An antibody approaching this site on the HTH lysR-type domain-containing protein from Halomonas faced a problem of mixed chemistry. Leucine, proline and tyrosine side chains offered nonpolar surface, but acidic and basic residues lay beside them, and covering a charge is costly unless a partner replaces the water it loses.

Target sequence: MRAEQVQAFIDVTEHGSFAAAARHTGLKRSTLSAAVNALEDSLGVALFERSGNSLTLTAVGDSVLPDCYRLLTSVSRIKKHCHQHLQGVESQLELPAMTPCPKCFGAR

Starting antibody Fv: VH: EVQLVESGGGLVQPGGSLRLSCAASGFELEYRYIHWVRQAPGKGLEWVAYIFLIRDRTSYADSVKGRFTISADTSKNTAYLQMNSLRAEDTAVYYCARSKSYGIYARTLAYWGQGTLVTVSS VL: DIQMTQSPSSLSASVGDRVTITCRASQSISSDLAWYQQKPGKAPKLLIYSASRLQSGVPSRFSGSGSGTDFTLTISSLQPEDFATYYCQQSDSYPLTFGQGTKVEIK

Structure prediction before any mutation:
């Protein structure tokens, strides 16, 4: 199980389809699909019902979402802490520009 | 068991303020969509607002924008509706509701509280 | 805003009757429609979501159909506990909007 797979699951869930999530994230639909499939394989459960016209969470998919949010919140906090440290070092040593903190990146 | 319990309703004069509470149990409010829906006596249902706290998302019906503020306190697992500049047409039973799920079901209201009555009268 | 118009506003029916309530949206909402039941002094209860999907714990005599702008709630054989007011609600976009309600009364 990888954090980017959990992020893909959340993105697809929030946008209601793989296509909408792909448009919103700038990722290919196939990349999101592969990430969610890998997550499902890793967990041994289906997280979405593969019904024809609409994407629906399974009962287990719905129940694990709070933990998925907590996981990504923790990942973002780790990245933010490291970014703030490097900005402190950068102000002393003229380091290359850092990527934005993960929370700022997700808050569009 | 998912439960929602509203409180804080009462009698208030026009122009007054009131804060409603929605105490949630059986789930963590931070990760779910919470809505307020109101019903004037003898009338139909009117959506008022929602909050999705983990994403800092809120939205309001035009009839209440600028006067009502939805918020939440994760430590108390409680949502709030701050109602300012109250008008007679705000008289209603106020329900809090949780959505069925996420995505397209974030707008489907599967769990409801019992409601709390707000009366705005001079 | 999407207006939701229910028909009829009220109806009288006997136990065992087939009851049909319609709901029309002012623009296409695909299948993003929910139906609620409300009894006097009680909160609404979700019956149908996504136009035709039955909510858990709801009796199978309730069914929904339609897509686009025209939707129907059907009670195949009305029971004493089904006398209530029914609301449709579009779940397509904010602001969420409800029909004005249909009161089902005992004949």
């Amino acid at each position: 199980m990888r954090a980017e797979q959990v992020q893909a699951f959340i993105d697809v869930t929030e946008h209601g389809s793989f296509a909408a999530a792909a448009r919103h994230t700038g990722l290919k639909r196939s990349t999101l699909s592969a990430a969610v499939n890998a997550l499902e394989d890793s967990l041994g459960v289906a997280l979405f019902e593969r019904s024809g016209n609409s994407l629906t969470l399974t009962a287990v998919g719905d129940s694990v979402l709070p933990d998925c949010y907590r996981l990504l919140t923790s990942v973002s906090r780790i990245k933010k802490h490291c970014h703030q440290h490097l900005q402190g070092v950068e102000s002393q040593l003229e380091l290359p520009a850092m990527t934005p903190c993960p929370k700022c990146f997700g808050a569009r | 068991e998912v439960q929602l319990v509203e409180s804080g309703g009462g009698l208030v004069q026009p122009g007054g303020s009131l804060r409603l509470s929605c105490a949630a149990s059986g789930f963590e409010l931070e990760y779910r969509y919470i809505h307020w829906v109101r019903q004037a006596p003898g009338k139909g249902l009117e959506w008022v607002a929602y909050i999705f706290l983990i994403r800092d998302r809120t939205s309001y019906a035009d009839s209440v924008k600028g006067r009502f503020t939805i918020s939440a306190d994760t430590s108390k697992n409680t949502a709030y509706l701050q109602m300012n500049s109250l008008r007679a047409e705000d008289t209603a039973v106020y329900y809090c509701a949780r959505s069925k799920s996420y995505g397209i079901y974030a707008r489907t209201l599967a769990y409801w509280g019992q409601g709390t009555l707000v009366t705005v009268s001079s | 805003d999407i207006q939701m118009t229910q028909s009829p506003s009220s109806l009288s029916a006997s136990v065992g009757d087939r009851v049909t309530i319609t709901c029309r949206a002012s623009q296409s909402i695909s299948s993003d429609l929910a139906w609620y039941q409300q009894k006097p002094g009680k909160a609404p209860k979700l019956l149908i979501y996504s136009a035709s999907r039955l909510q858990s714990g709801v009796p199978s005599r309730f069914s929904g159909s339609g897509s686009g702008t025209d939707f129907t709630l059907t009670i195949s054989s009305l029971q004493p506990e089904d006398f209530a007011t029914y609301y449709c609600q579009q779940s397509d976009s904010y602001p969420l909007t409800f029909g004005q309600g249909t009161k089902v009364e005992i004949k």

Residues are numbered sequentially along each chain, not by an antibody convention. All structures were computed rather than measured, and each outcome reflects how a structure prediction model rated the variant's interface.

At the start, the first heavy-chain binding loop, CDR-H1, met target D62, P66, Y69 and R70. CDR-H2 faced target E14 and Y69, while CDR-H3 reached toward target T13, L57 and L65. Each trial was made on the parent, meaning the best design so far.

## Trial 1: CDR-H1 and the light chain

Heavy-chain E28W, Y31D and R32K were combined with light-chain R53T. E28 had paired with target R70, Y31 had rested against target P66, Y69 and R70, and R32 had held both the side chain and backbone of target D62. Light-chain R53 had only grazed the target.

The variant came out behind in the prediction, and its pose shifted. W28 found no steady partner, D31 paired with target R70 but left Y69, and K32 kept the salt bridge to target D62 without the backbone hydrogen bond. Any of these losses may have contributed.

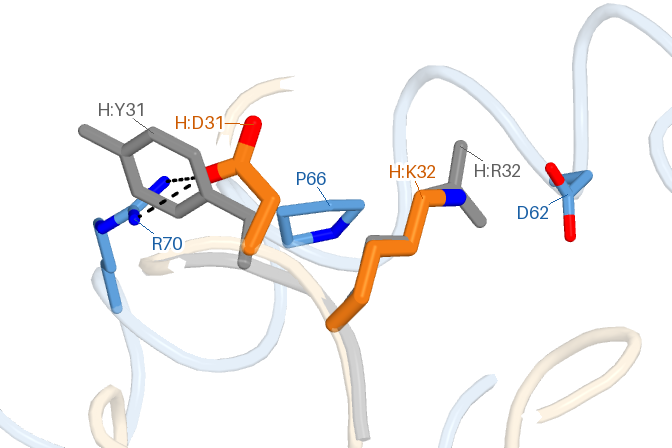
Heavy-chain Y31D and R32K (old side chains gray, new orange) near target D62, P66 and R70 (blue), with the parent laid onto the new pose. Each close-up shows one of several predicted models, with close polar atoms joined by dashes; only those that persist from model to model count as bonds in the text.

## Trial 2: Arginine for phenylalanine

Heavy-chain F52R replaced a ring that lightly touched target E14 and Y69. It came out far behind, and the model could not place the antibody with confidence. Although target E14 offered an opposite charge, heavy-chain R55 and R57 already paired with it. The ring may have mattered for supporting the surrounding loops.

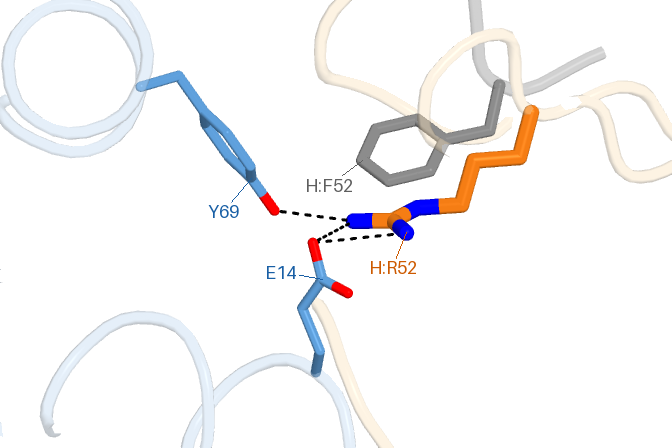
Heavy-chain F52R with target E14 and Y69.

## Trial 3: Positions 52 and 100

Heavy-chain F52L changed the same ring, and K100R changed a lysine that brushed target D62. The prediction put this pair far behind, with no reliable pose. Both edits preserved general chemical character, so shape may have mattered, though neither was tested alone.

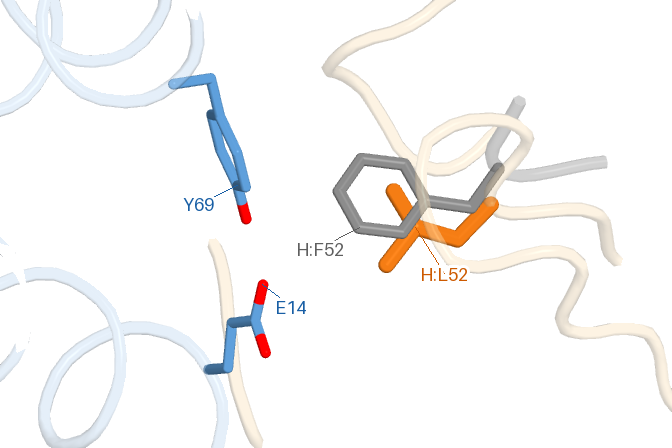
Heavy-chain F52L with target E14 and Y69.

## Trial 4: Lysine at position 31

Heavy-chain Y31K removed the ring lying across target P66, Y69 and R70. This edit came out behind. In a shifted pose, the lysine still touched target P66 and R70 but lost Y69 and brought its positive charge close to R70. The salt bridges of heavy-chain E28 and R57 disappeared, although heavy-chain E30 picked up target R70. Charge repulsion and lost aromatic packing were plausible causes.

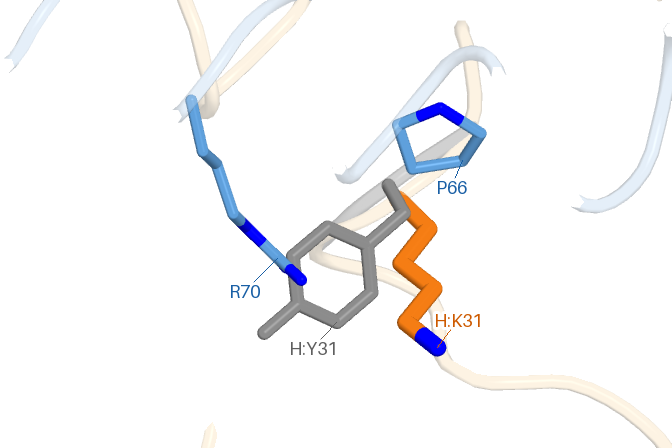
Heavy-chain Y31K near target P66 and R70, with the parent laid onto the new pose.

## Trial 5: Two edits in CDR-H2

Heavy-chain F52L, at the ring bordering target E14 and Y69, was joined by R55Q, at an arginine paired with E14. The variant fell far behind, and its placement was uncertain. Glutamine cannot form a salt bridge, which may have hurt, but F52L was also shared with trial 3.

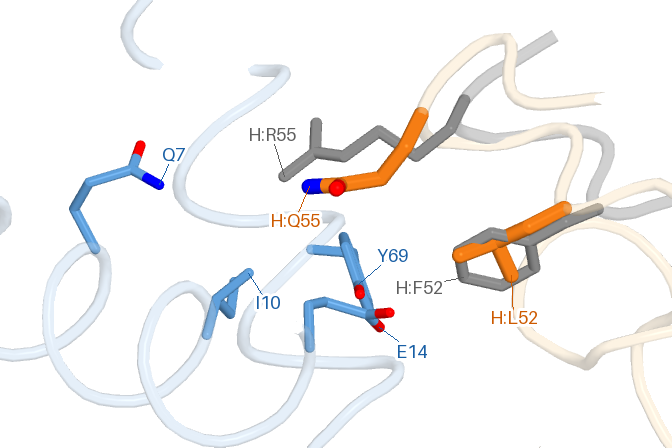
Heavy-chain R55Q and F52L with target Q7, I10, E14 and Y69.

## Trial 6: The glycine of CDR-H3

Heavy-chain G103T and I104L altered adjacent residues. G103 had made a backbone-to-backbone hydrogen bond with target T13, while I104 had skimmed target S54. Together the edits came out far behind, leaving no trustworthy pose. Glycine allows close approaches and backbone angles that branched threonine resists, making G103T the likelier, though unproven, cause.

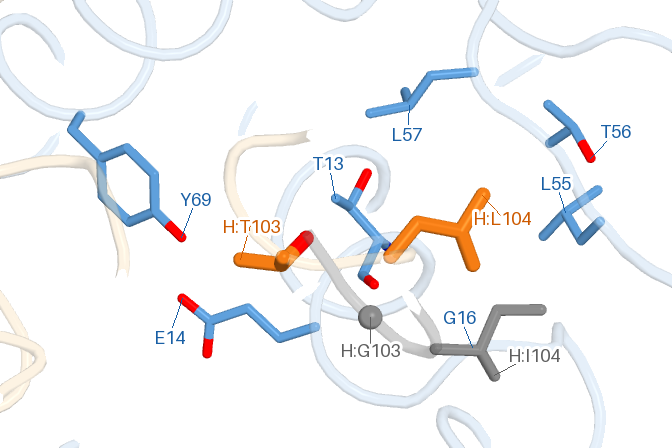
Heavy-chain G103T and I104L near target T13, E14, G16 and L55, with the variant laid onto the parent's pose.

## Trial 7: Edits in four loops

Heavy-chain Y31M, I54G and Y102T accompanied light-chain R53V. Y31 and I54 had both leaned on target Y69, Y102 had nestled among target T13, L57, L65 and Y69, and light-chain R53 had been peripheral. The result was far behind the parent, with no dependable structure of the complex. Shrinking several packing side chains at once probably removed too much nonpolar surface.

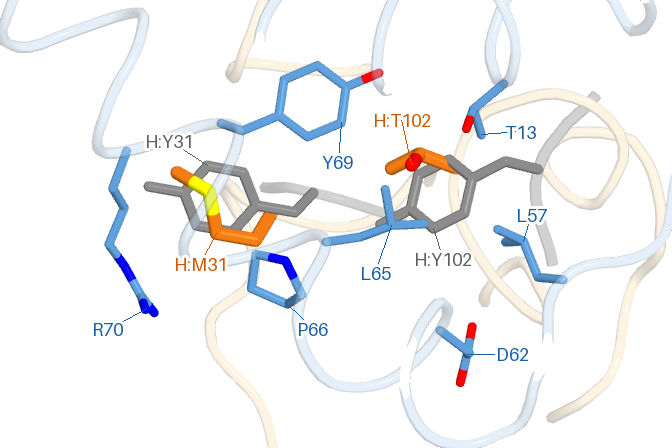
Heavy-chain Y102T and Y31M with target T13, L57, L65, P66, Y69 and R70.

## Trial 8: Tyrosines for charged residues

The heavy-chain edits were E28Y, R55Y, Y102H and I104V. E28 and R55 had paired with target R70 and E14 respectively, Y102 had covered the patch around target L65, and I104 had scarcely reached target S54. This variant came out far behind and could not be positioned confidently. Lost charge pairing and a more polar ring at 102 were both possible explanations.

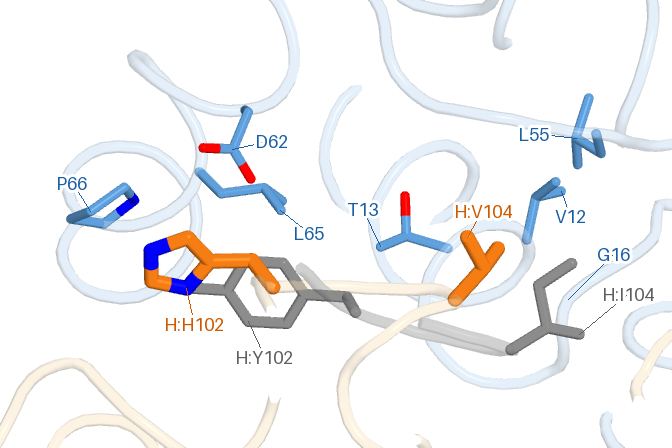
Heavy-chain Y102H and I104V with target T13, G16, L55, D62 and L65.

## Trial 9: Across the heavy-chain loops

Heavy-chain Y31H, F52L and I54F changed residues gathered around target Y69, while S101L changed a serine hydrogen-bonded to target D62. The prediction left the combination far behind. Without a credible pose, contacts could not explain why, although every variant lacking F52 had fared similarly.

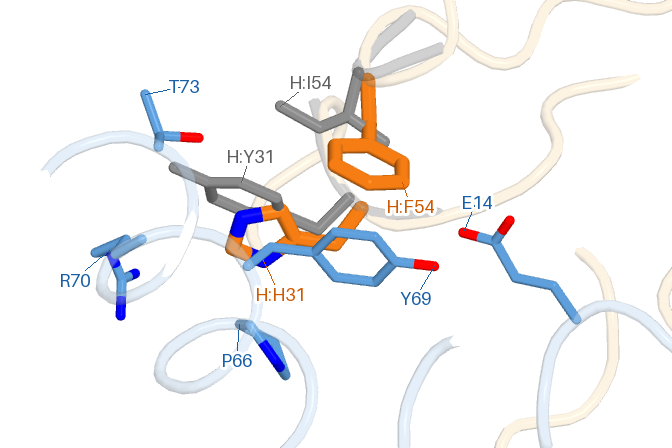
Heavy-chain Y31H and I54F near target P66, Y69, R70 and T73, with the variant laid onto the parent's pose.

## Trial 10: Leucine at position 105

Heavy-chain Y105L replaced a tyrosine that lay against target T56 and hydrogen-bonded to it. The edit came out ahead in the prediction and was carried forward. L105 made no lasting target contact, while heavy-chain R55 gained packing against target E14. The contacts did not readily explain the gain, though a smaller side chain may have let the loops settle differently.

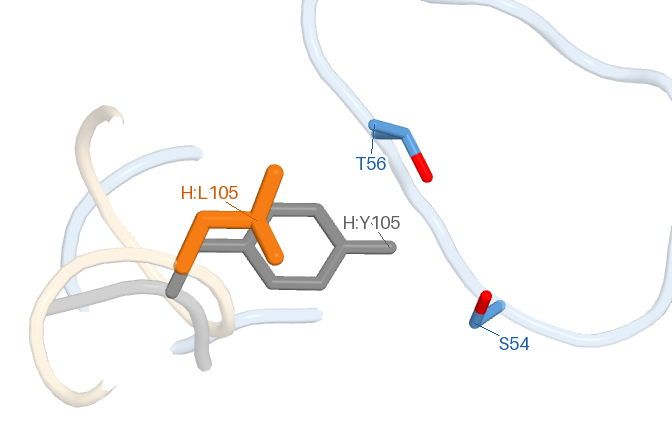
Heavy-chain Y105L with target S54 and T56.

## Trial 11: Asparagine at position 104

On the new parent, heavy-chain I104N replaced a residue that grazed target S54 and L55. It came out behind. N104 had no steady partner, heavy-chain F52 lost its packing against target Y69, and target E14 lost both the packing of heavy-chain R55 and the salt bridge from R57. The effect therefore seemed indirect, passing through CDR-H2.

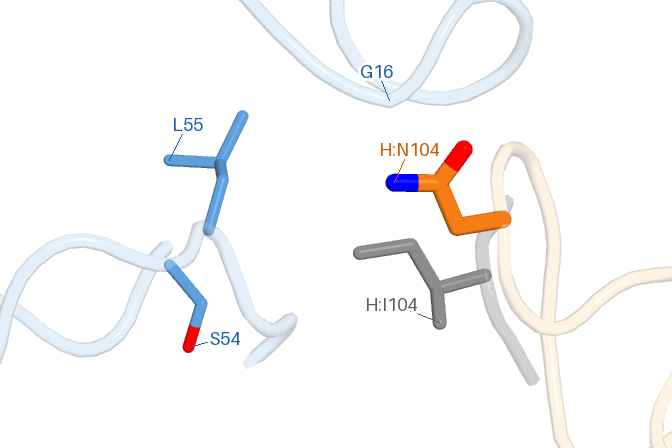
Heavy-chain I104N with target G16, S54 and L55.

## Trial 12: Redistributing positive charge

This trial combined heavy-chain I54M, R57G, K100G and Y102R. I54 had touched target Y69, R57 had paired with target E14, K100 had brushed target D62, and Y102 had covered the patch around target L65. The variant came out far behind, its pose unresolved. A charge on that largely nonpolar patch may have been costly, and the glycines may have loosened the loops.

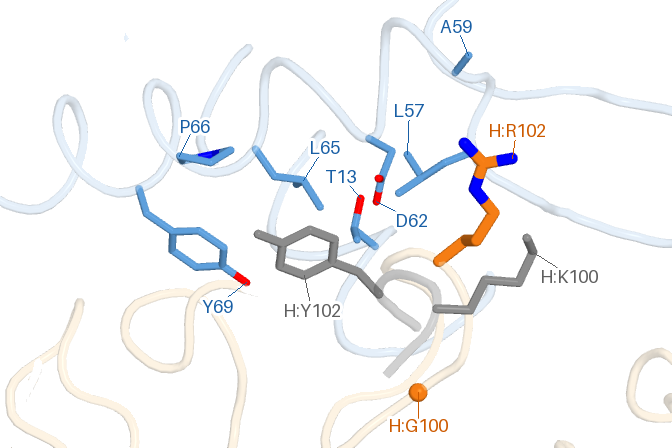
Heavy-chain Y102R and K100G with target T13, L57, D62, L65 and Y69.

## Trial 13: Edits in CDR-H2 and CDR-H3

Heavy-chain I54F, K100Q and Y102E revisited the residues facing target Y69, D62 and the L65 patch, and I104V changed the one skimming target S54 and L55. The set finished far behind the parent. F54 still met target Y69, and Q100 and V104 remained marginal. E102 touched target T13 and L65 and hydrogen-bonded to Y69, but lost L57, while heavy-chain R57 lost its salt bridge. The hydrogen bond may not have repaid the cost of stripping water from a carboxylate.

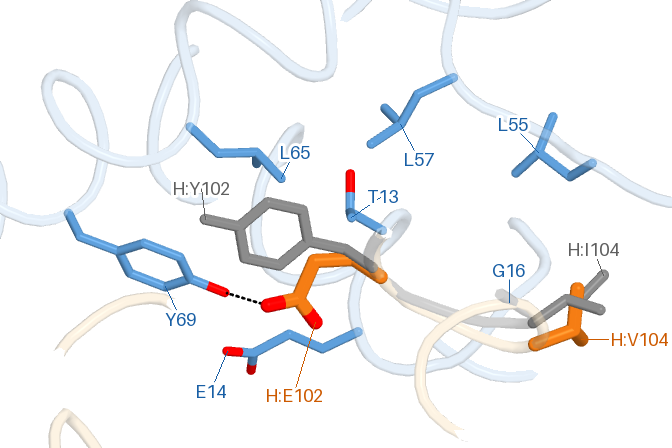
Heavy-chain Y102E and I104V with target T13, L55, L57, L65 and Y69.

## Trial 14: Positions 101 and 102

Heavy-chain S101Q and Y102L replaced the serine bonded to target D62 and the tyrosine among target T13, L57, L65 and Y69. The pair came out ahead, and both edits entered the parent.

Q101 lay against target L57 and hydrogen-bonded to its backbone, while L102 retained target T13, L65 and Y69. Relative to the previous parent, heavy-chain G103 gained its backbone bond to target T13, although heavy-chain R57 lost its salt bridge. The patch apparently accepted nonpolar bulk without an aromatic ring, but neither edit could be credited alone.

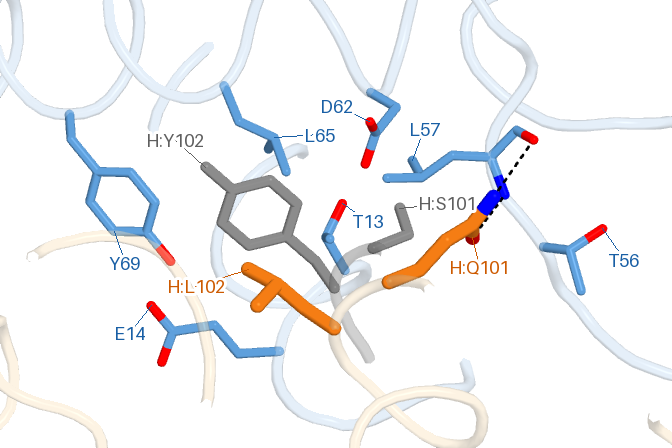
Heavy-chain Y102L and S101Q with target T13, L57, D62, L65 and Y69.

## Trial 15: CDR-H3 and CDR-L1

Heavy-chain S99A, I104N and T108V were combined with light-chain D32Y. Of the old residues, only I104 had a steady contact, against target S54. The prediction placed this variant ahead, and all four edits were kept.

None of the new side chains touched the target consistently. Instead, heavy-chain R98 paired with target D62, L102 reached target G16, and Q101 traded its bond to the target backbone for packing against L65. The edits probably acted through loop shape. Since I104N alone had come out behind, either its effect depended on context or the other edits outweighed it.

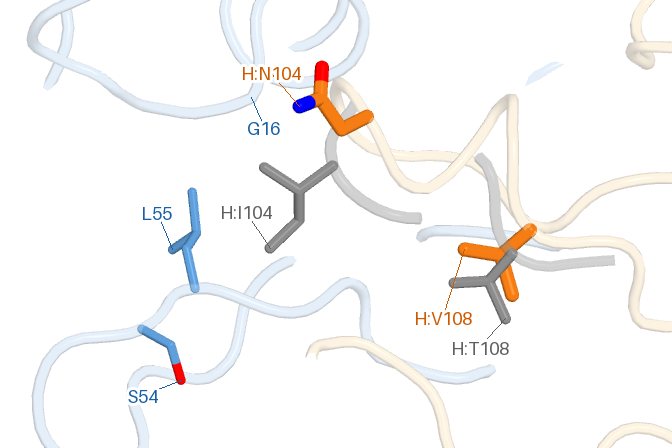
Heavy-chain I104N and T108V with target G16, S54 and L55.

## Trial 16: Positions 31 and 55

Heavy-chain Y31L and R55F replaced the ring over target P66, Y69 and R70 and an arginine paired with target E14. They came out far behind, with no convincing placement. Phenylalanine cannot balance an acid, and leucine may have covered the helix less well than tyrosine.

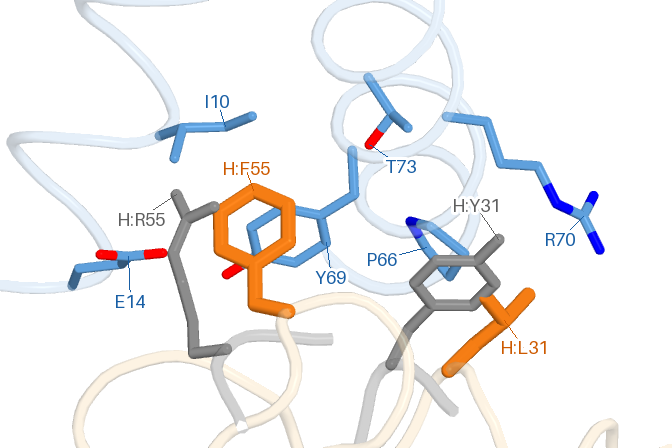
Heavy-chain Y31L and R55F with target E14, P66, Y69 and R70.

## Trial 17: A change in net charge

Heavy-chain I54V, R57Q and L105D accompanied light-chain R53T. I54 had touched target Y69, R57 was again paired with target E14, and L105 had no steady partner. Light-chain R53 by now hydrogen-bonded to target S54.

The variant came out about level, so the parent was retained. V54 kept target Y69, while the other new residues made no stable contacts. Heavy-chain R98 lost target D62, but heavy-chain Q101 gained a hydrogen bond to it. The two replaced arginines thus appeared dispensable in this combination.

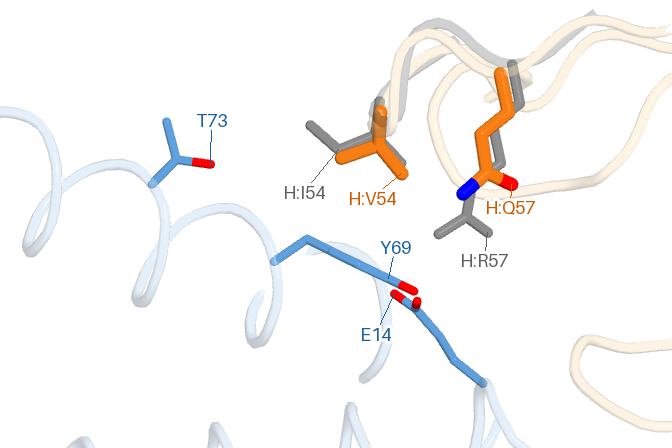
Heavy-chain I54V and R57Q with target E14, Y69 and T73.

## Trial 18: Edits in CDR-H1 and CDR-H3

The heavy-chain edits were E28D, R32Y, Q101N and L102F. E28 and R32 had paired with target R70 and D62, Q101 had touched target L65, and L102 had sat among target T13, G16, L55, T56 and L57. The variant came out far behind, and no pose could be trusted. Shorter reach at 28 and 101, lost charge at 32 or crowding at 102 could each have been responsible.

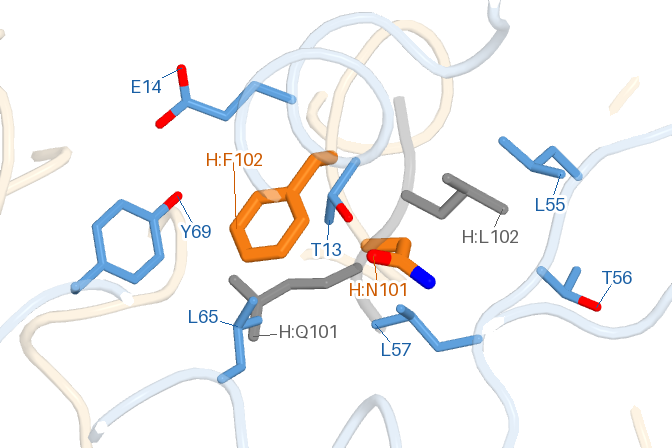
Heavy-chain L102F and Q101N with target T13, L55, T56, L57 and L65.

## The resulting design

The best design came from trial 15 and carried heavy-chain S99A, S101Q, Y102L, I104N, Y105L and T108V with light-chain D32Y. It came out far ahead of the start in the prediction, with a confidently modelled interface.

Final sequence: VH: EVQLVESGGGLVQPGGSLRLSCAASGFELEYRYIHWVRQAPGKGLEWVAYIFLIRDRTSYADSVKGRFTISADTSKNTAYLQMNSLRAEDTAVYYCARAKQLGNLARVLAYWGQGTLVTVSS VL: DIQMTQSPSSLSASVGDRVTITCRASQSISSYLAWYQQKPGKAPKLLIYSASRLQSGVPSRFSGSGSGTDFTLTISSLQPEDFATYYCQQSDSYPLTFGQGTKVEIK

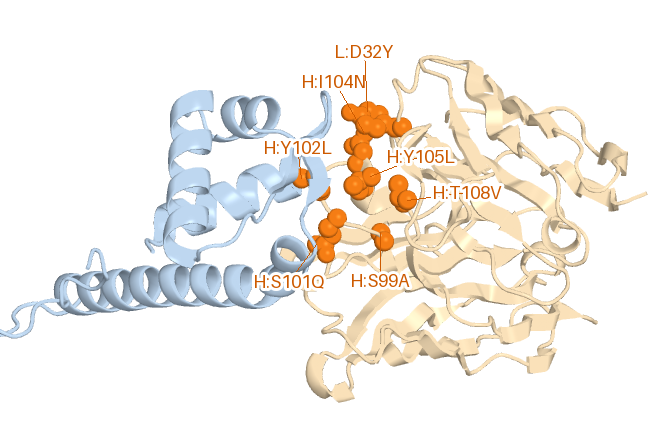
The whole final complex, with the target pale blue, the antibody pale orange and side chains that differ from the start shown as orange spheres.

The predictions favored nonpolar packing bordered by matched charges. On the heavy chain, this meant a leucine at 102 against target T13 and L57, a glutamine beside it at 101, and a glycine at 103 bonding to the backbone of target T13. Heavy-chain aromatics at 31 and 52, with a branched nonpolar residue at 54, surrounded target Y69. Around them, a heavy-chain acid at 28 met target R70, arginines at 32 and 98 met target D62, and an arginine at 55 met target E14. Of these positions, only 31 and 52 were edited singly, so the other preferences were less certain.

Heavy-chain positions 57 and 105 and light-chain position 53 appeared more permissive, and a set of edits with almost no direct contact still improved predicted binding. The predictions argued against replacing heavy-chain F52 or placing a lysine at 31 beside target R70. They also disfavored combinations that put a charged or small polar residue at heavy-chain 102, added a side chain at 103, or removed the positive charge at 55.